# Residue replacements in a minibinder against a Streptomyces KOW domain-containing protein

The target is a KOW domain-containing protein from Streptomyces.

Target sequence: MVGLITAGAVDAHLPLLTRTIQQRHRQVREKDAQRAMAAVPLGARVRINRTAVPQYLRGTTGTVTGFTGRKVEILLDRSHGRCGSCLVRVGPLSVDVLDPG

Starting binder sequence: NVDFKESRYFQRGFRLLLKYIRRKARRKKKRLTPAKMRRFFEAFLKWAKRHDGQGDPEEILKEFLSSDAFRKLFRKLIQ

In silico complex, binder last:
């Protein structure tokens, strides 16, 4: 497959191949997120990791209080001045479950 | 307990609980900290698990608000 692409043998199909690969990447990411969501129980202690989009959330800890759409709702341990609220929503790949002990 | 872990009905009940507690704390001029909210969450989750996926979350919340468990916790944390 890679050799045919580099040789130019499939140039007429490159737009289709690109779109198909991009769709497959999206499907794989969605599958990973669904698996991560299922692995995070209600009431779990979690840390928001470095993949979280709002930088002020990275490294913070909290408790999982619910699930909305494809996101995990977390009650933060401390109020943040920027958020004004201690309930936040982040993607399931942005949380790490802490030791329950 | 599995039904509550995956049920958006529990999340709705908890949000109503927080709305109730915020209103009461504001009237008493008491601070509702994240730690106190966590204590109420844990108590409500334990109460809801007793119903094992049965019933309406709003009814479960109504029963919780009338329970001795909630009244004791509210006095400890808000008063």
């Amino acid at each position: 497959m890679v050799g045919l692409i580099t040789a130019g043998a499939v140039d007429a199909h490159l737009p289709l191949l690109t779109r198909t690969i991009q769709q497959r990447h999206r499907q794989v990411r969605e599958k990973d997120a669904q698996r991560a969501m299922a692995a995070v129980p209600l009431g779990a202690r979690v840390r928001i990791n470095r993949t979280a989009v709002p930088q002020y959330l990275r490294g913070t800890t909290g408790t999982v209080t619910g699930f909305t759409g494809r996101k995990v709702e977390i009650l933060l341990d401390r109020s943040h001045g920027r958020c004004g609220s201690c309930l936040v929503r982040v993607g399931p790949l942005s949380v790490d479950v802490l030791d329950p002990g | 307990n599995v039904d509550f872990k995956e049920s958006r009905y529990f999340q709705r009940g908890f949000r109503l609980l927080l709305k109730y507690i915020r209103r009461k704390a504001r009237r008493k001029k008491k601070r509702l900290t994240p730690a106190k909210m966590r204590r109420f969450f844990e108590a409500f989750l334990k109460w809801a698990k007793r119903h094992d996926g049965q019933g309406d979350p709003e009814e479960i919340l109504k029963e919780f608000l009338s329970s001795d468990a909630f009244r004791k916790l509210f006095r400890k944390l808000i008063q």

All structures and binding outcomes here are computer predictions, not measurements.

## Q to T at position 11

In the starting binder, which serves as the initial template, Q11 of helix 1 rests against target G66 and hydrogen-bonds to T68 and E73. With threonine here, the design is predicted to bind better and becomes the template. T11 keeps the G66 contact and hydrogen-bonds instead to the backbone of target F67. A short, less flexible polar side chain may suit the close approach to this strand.

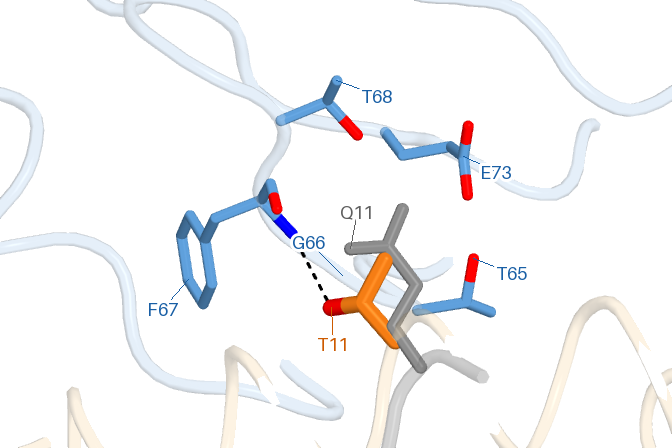
Q to T at position 11, with the old side chain in gray, the new one in orange and target residues, including G66, F67, T68 and E73, in blue. Only one of the repeated predictions is pictured each time, with dashes for its possible hydrogen bonds; some don't hold up in repeat predictions, and the text doesn't count them.

## L to F at position 18

Binder L18, in helix 1, only grazes target L87. Phenylalanine leaves predicted binding about the same, and the template stands. F18 lies against target S85 and L87, and binder helix 2 gains contacts with target G84 and S85, but binder M37 loses target C86. Extra contact at this edge apparently adds little.

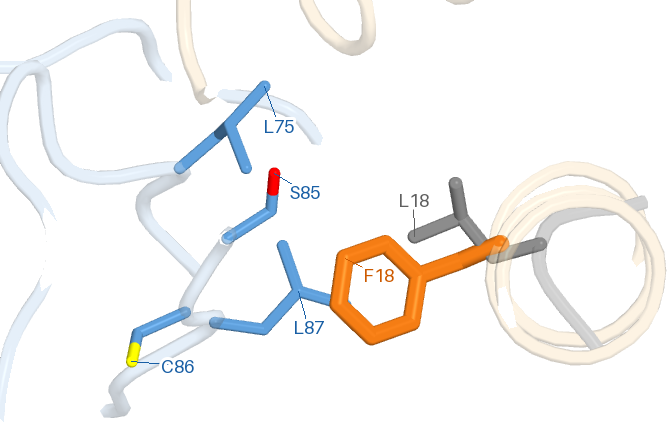
L to F at position 18, with target L75, S85, C86 and L87.

## S to R at position 7

Arginine replaces S7 of binder helix 1, which touches target F67. The modelled interface neither improves nor deteriorates, so S7 stays. R7 hydrogen-bonds to the backbone of target M37 and V40 and lies against L42 and F67. The cost of ordering a long side chain may offset these gains.

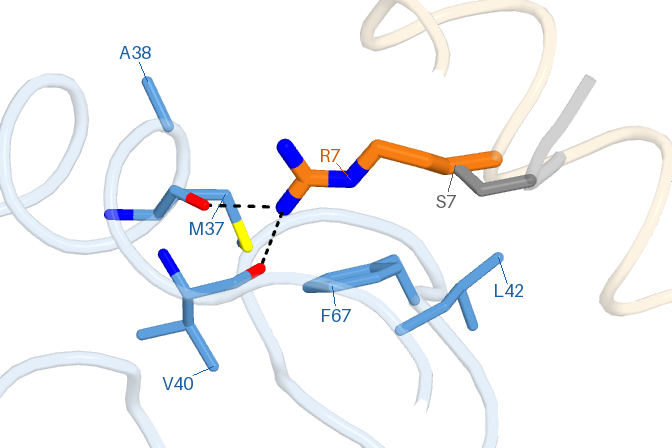
S to R at position 7, with target M37, V40, L42 and F67.

## D to Q at position 3

Binder D3 sits in a loop with no persistent target contact. The glutamine design is expected to bind about as well as the template and is not adopted. Q3 merely brushes target A38 and P41, probably too lightly to matter.

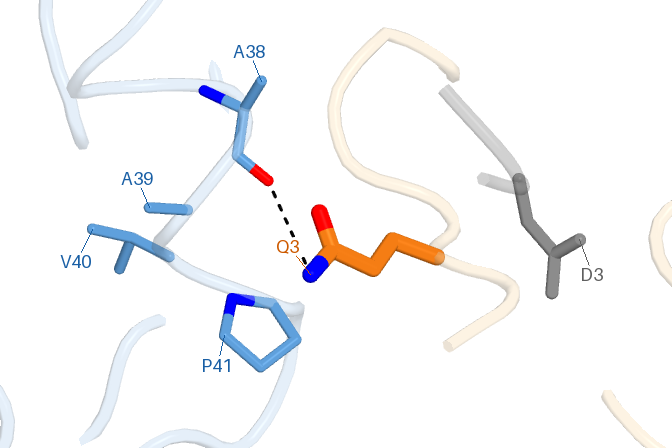
D to Q at position 3, with target A38 through P41.

## F to W at position 14

Tryptophan replaces F14 of binder helix 1, which covers target T65. The predicted stability of the complex hardly moves, and F14 remains. W14 covers the same threonine, suggesting that the smaller ring already suffices.

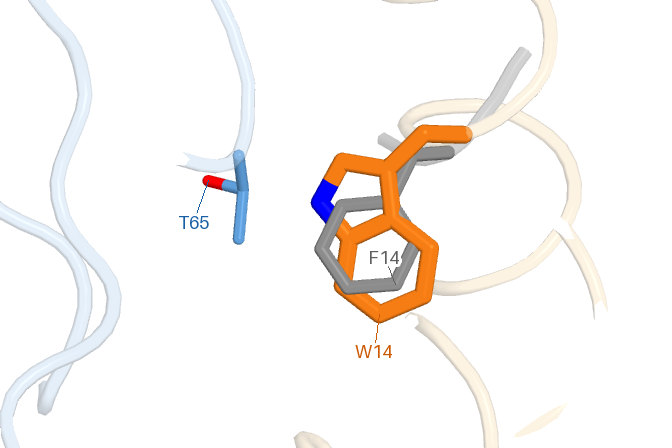
F to W at position 14, with target T65.

## S to R at position 7 and K to R at position 49

Binder S7 touches target F67, while K49 in helix 2 has no lasting partner on the target. With arginine at both, predicted binding is essentially unchanged, and neither is kept. R7 hydrogen-bonds to the backbone of target M37, A38 and V40, and R49 just reaches target L42. The added bonds again bring no evident benefit.

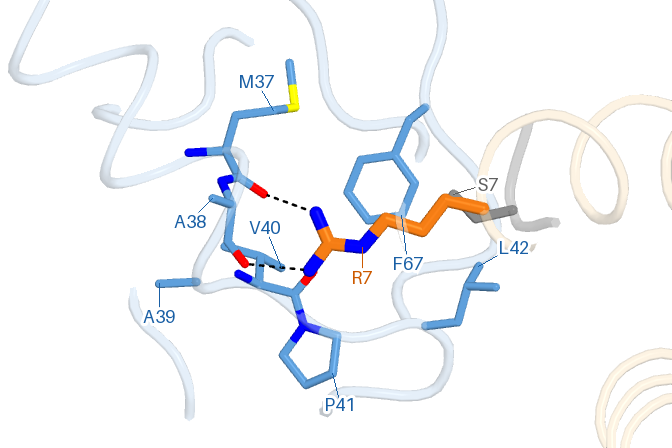
S to R at position 7, with target M37 through L42 and F67.

## L to Y at position 18

Tyrosine replaces binder L18, which skims target L87. The design is expected to be neither a stronger nor a weaker binder, leaving the template in place. Y18 meets target L87 more fully, but binder M37 loses target C86. As with phenylalanine, gain and loss may cancel.

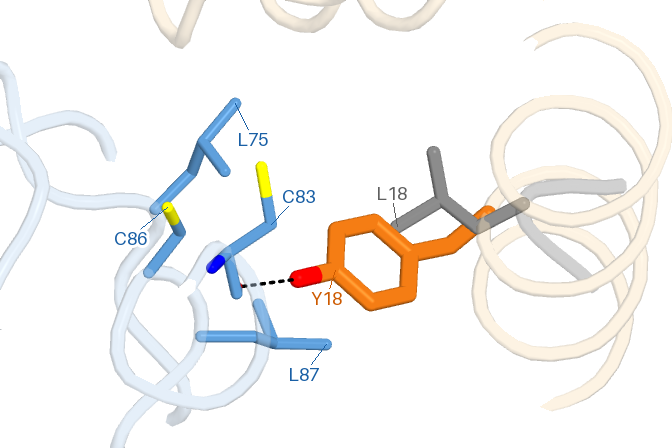
L to Y at position 18, with target L75, C83, C86 and L87.

## F to T at position 10 and L to I at position 45

Binder F10 in helix 1 and L45 in helix 2 both press against target L42. Replacing them with threonine and isoleucine is predicted to destabilize the complex, and the pair is dropped. Both new residues still touch L42, now joined by binder F41. Their β-branched side chains may enclose this loop leucine less well, though their separate effects are unresolved.

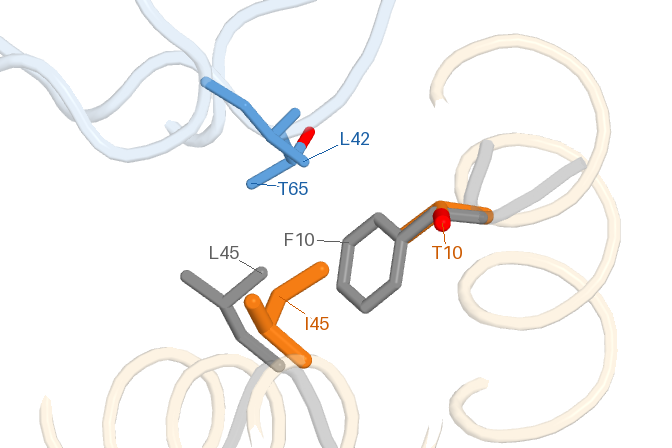
F to T at position 10 and L to I at position 45, with target L42 and T65.

## F to M at position 4 and P to R at position 34

Binder F4 in helix 1 contacts target M37 and F67, and binder P34 in helix 2 nestles against target D77, R78 and C86. With methionine and arginine in their places, the design is expected to be a much weaker binder and is discarded. M4 loses target F67, while R34 exchanges target R78 for S79. Loss of the aromatic ring, the rigid proline or both could be responsible.

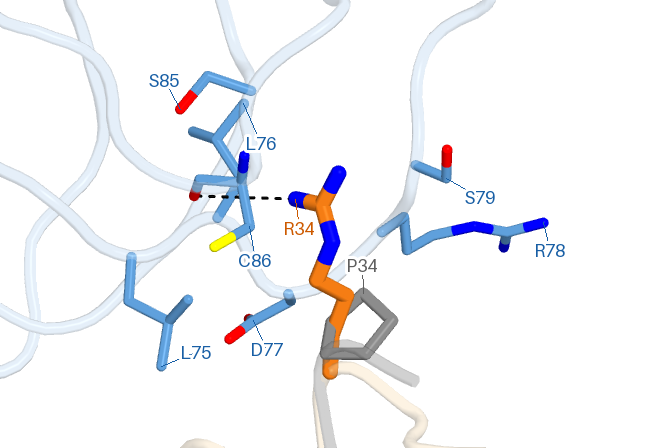
P to R at position 34, with target D77, R78, S79 and C86.

## L to I at position 18 and R to A at position 22

In binder helix 1, L18 and R22 make only glancing contact with target L87 and S85, respectively. With isoleucine and alanine, the modelled interface holds roughly steady, and the template is retained. Neither new residue keeps a regular target contact, so the original touches appear dispensable.

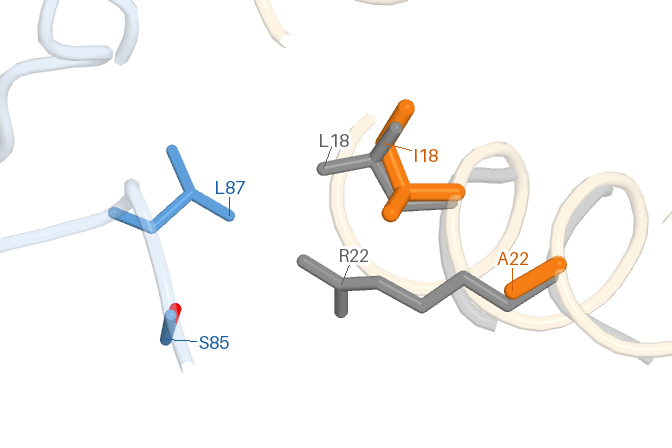
L to I at position 18 and R to A at position 22, with target S85 and L87.

## F to L at position 41

Leucine replaces F41 of binder helix 2, which lies across target G43, T63 and T65. The design is predicted to bind far worse and is set aside. No reliable bound arrangement emerges, so new contacts cannot be assigned. Glycine and short threonines plausibly form a shallow patch of sheet that a flat ring covers better than leucine can.

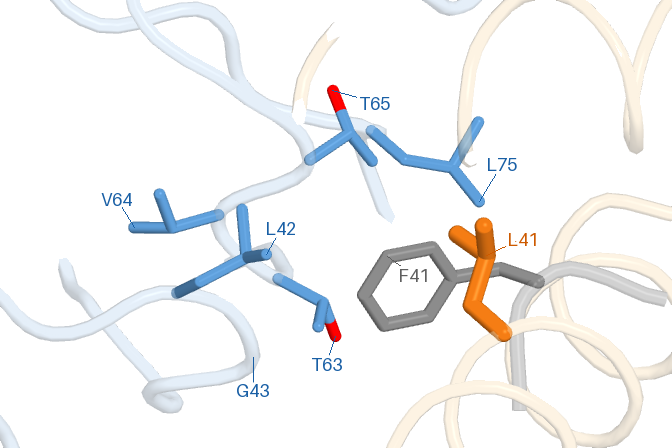
F to L at position 41, with target G43, T63 and T65.

## P to K at position 34

Lysine replaces binder P34, which sits against target D77, R78 and C86. The modelled interface deteriorates sharply, and proline stays. K34 retains target D77 and hydrogen-bonds to the backbone of S85, but loses R78 and C86. Both designs with a long, positive residue here fare poorly, suggesting that proline's compact shape or its backbone constraint matters.

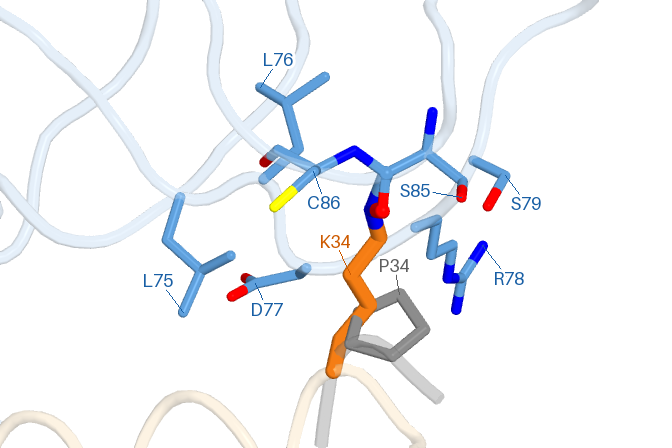
P to K at position 34, with target D77, R78, S85 and C86.

## F to Y at position 10

Tyrosine adds a hydroxyl to binder F10, which leans on target L42. A weaker binder is expected, so the replacement is not kept. Y10 still touches L42, and the contacts do not explain the decline. One possibility is that the hydroxyl is poorly accommodated in nonpolar surroundings.

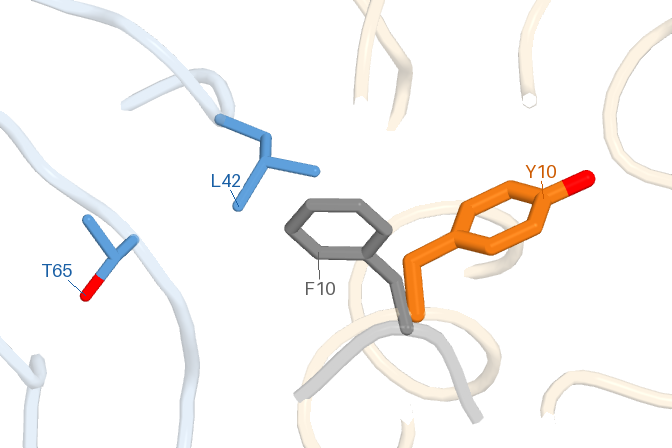
F to Y at position 10, with target L42 and T65.

## L to T at position 18 and F to Y at position 41

Binder L18 lightly touches target L87, and binder F41 spans target G43, T63 and T65. Threonine and tyrosine together are predicted to destabilize the complex severely, and neither is carried forward. The binder can no longer be placed with confidence. Y41 is the likelier cause, since position 18 tolerates other replacements and position 41 is sensitive to leucine, but this design does not isolate it.

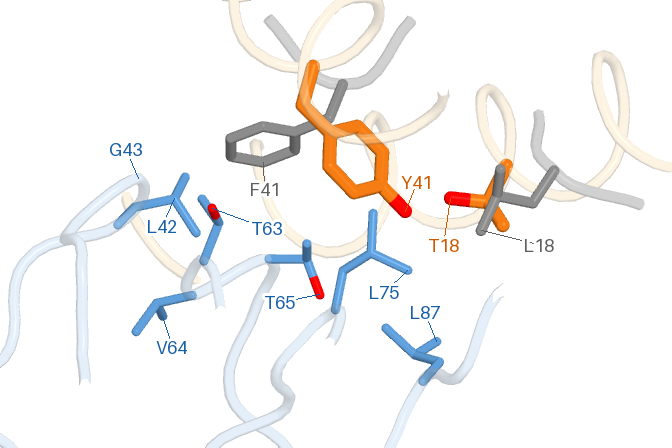
L to T at position 18 and F to Y at position 41, with target G43, T63, T65 and L87.

## S to R at position 7 and R to H at position 15

In binder helix 1, S7 touches target F67 and R15 forms a salt bridge with target E73. With arginine at 7 and histidine at 15, the modelled interface improves, and this design becomes the template. R7 keeps the F67 contact and hydrogen-bonds to the backbone of target M37 and V40. H15 both hydrogen-bonds to target E73 and rests against it.

Because R7 alone makes little difference, the gain appears to require H15, by itself or in concert with R7. Histidine may fit E73 more closely while bringing less positive charge near target R89, which lies close to binder R15 in the starting complex.

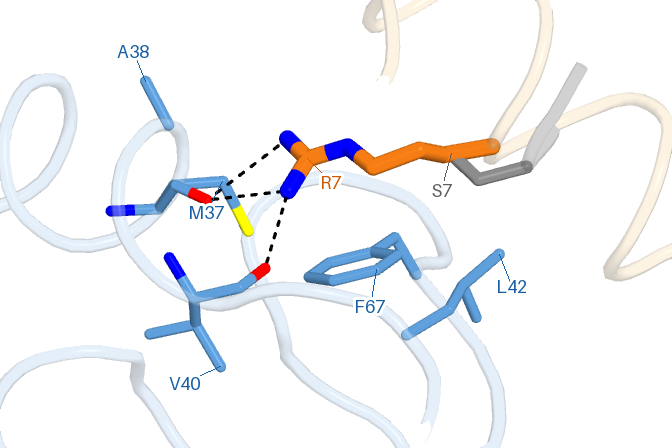
S to R at position 7, with target M37, A38, V40 and F67.

## R to V at position 7 and F to S at position 14

Binder R7 engages target F67 and the backbone of M37 and V40, while binder F14 covers target T65. With valine and serine, the design is predicted to bind much worse, and the template stands. V7 only grazes target L42, and S14 scarcely reaches L42 and T65.

Binder R8 takes over the backbone bonds and binder L18 meets target T65, but binder F10 loses target L42 and binder T11 loses its bond to target F67. This pattern suggests that helix 1 shifts along the target, an effect that cannot be assigned to either replacement alone.

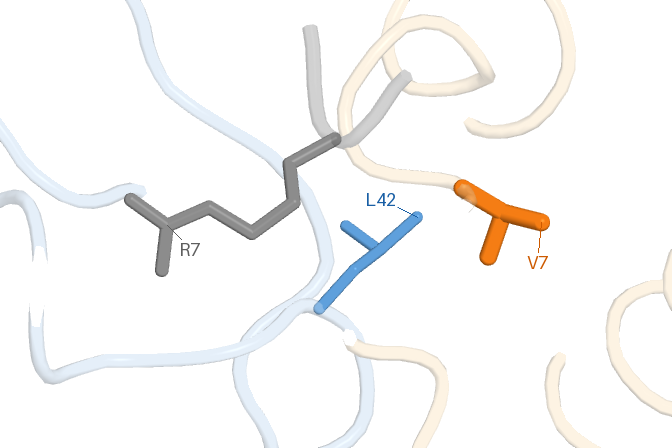
R to V at position 7, with target L42 and the old binder superimposed on the new pose.

## F to W at position 14, alongside R7 and H15

Tryptophan again replaces binder F14 over target T65, now in the updated template. Predicted binding stays about level, and F14 is retained. W14 keeps T65 and adds a hydrogen bond to target E73, which may be worth little because binder H15 already engages that carboxylate.

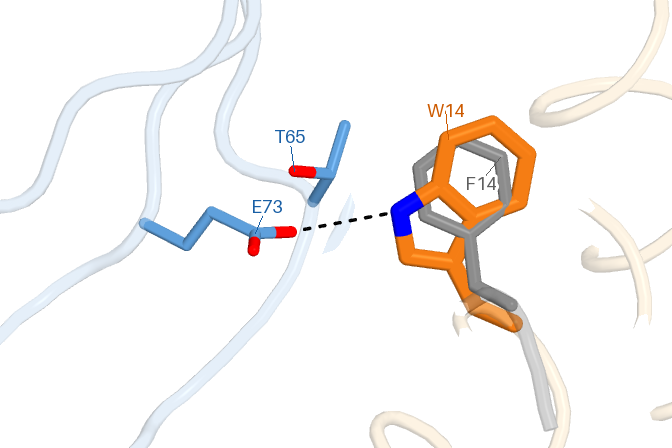
F to W at position 14, with target T65 and E73.

## The resulting design

The best design carries S to R at position 7, Q to T at position 11 and R to H at position 15. It is expected to be a far stronger binder than the starting sequence, and its interface is modelled with confidence.

Final binder sequence: NVDFKERRYFTRGFHLLLKYIRRKARRKKKRLTPAKMRRFFEAFLKWAKRHDGQGDPEEILKEFLSSDAFRKLFRKLIQ

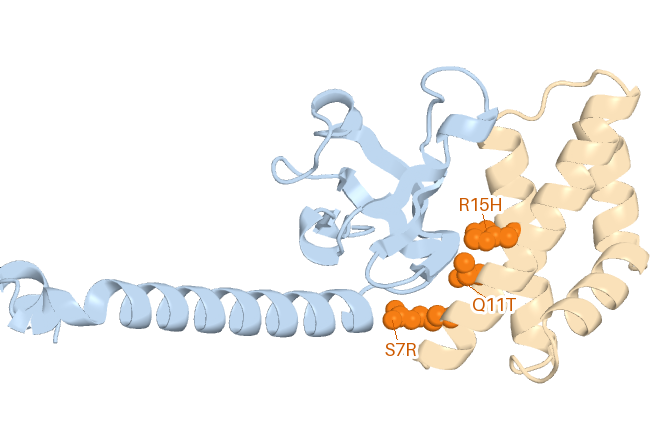
The whole final complex, with the target in pale blue, the binder in pale orange and side chains that differ from the start as orange spheres.

## What the predictions favor for this target

The predictions favor two binder helices presenting nonpolar side chains to the target's strands and neighboring loops. Binder F41, over target G43, T63 and T65, and binder P34, against target R78 and C86, are the most sensitive to single replacements. Binder F10 and L45 cover target L42, and either phenylalanine or tryptophan at position 14 serves to cover target T65.

Beside this core, the favored polar residues are threonine at 11, bonding to the backbone of target F67, and histidine at 15, bonding to target E73. Arginine at 7 accompanies them and reaches the backbone of target M37 and V40, although it brings no predicted gain without H15.

The predictions argue against leucine and probably tyrosine at 41, long positive residues at 34, and tyrosine at 10. They also disfavor threonine at 10 paired with isoleucine at 45, and shrinking positions 7 and 14 together. Replacements at the peripheral positions 3, 18, 22 and 49 offer little, so preserving the core and fitting the polar residues beside it appear to matter more than adding contacts at the rim.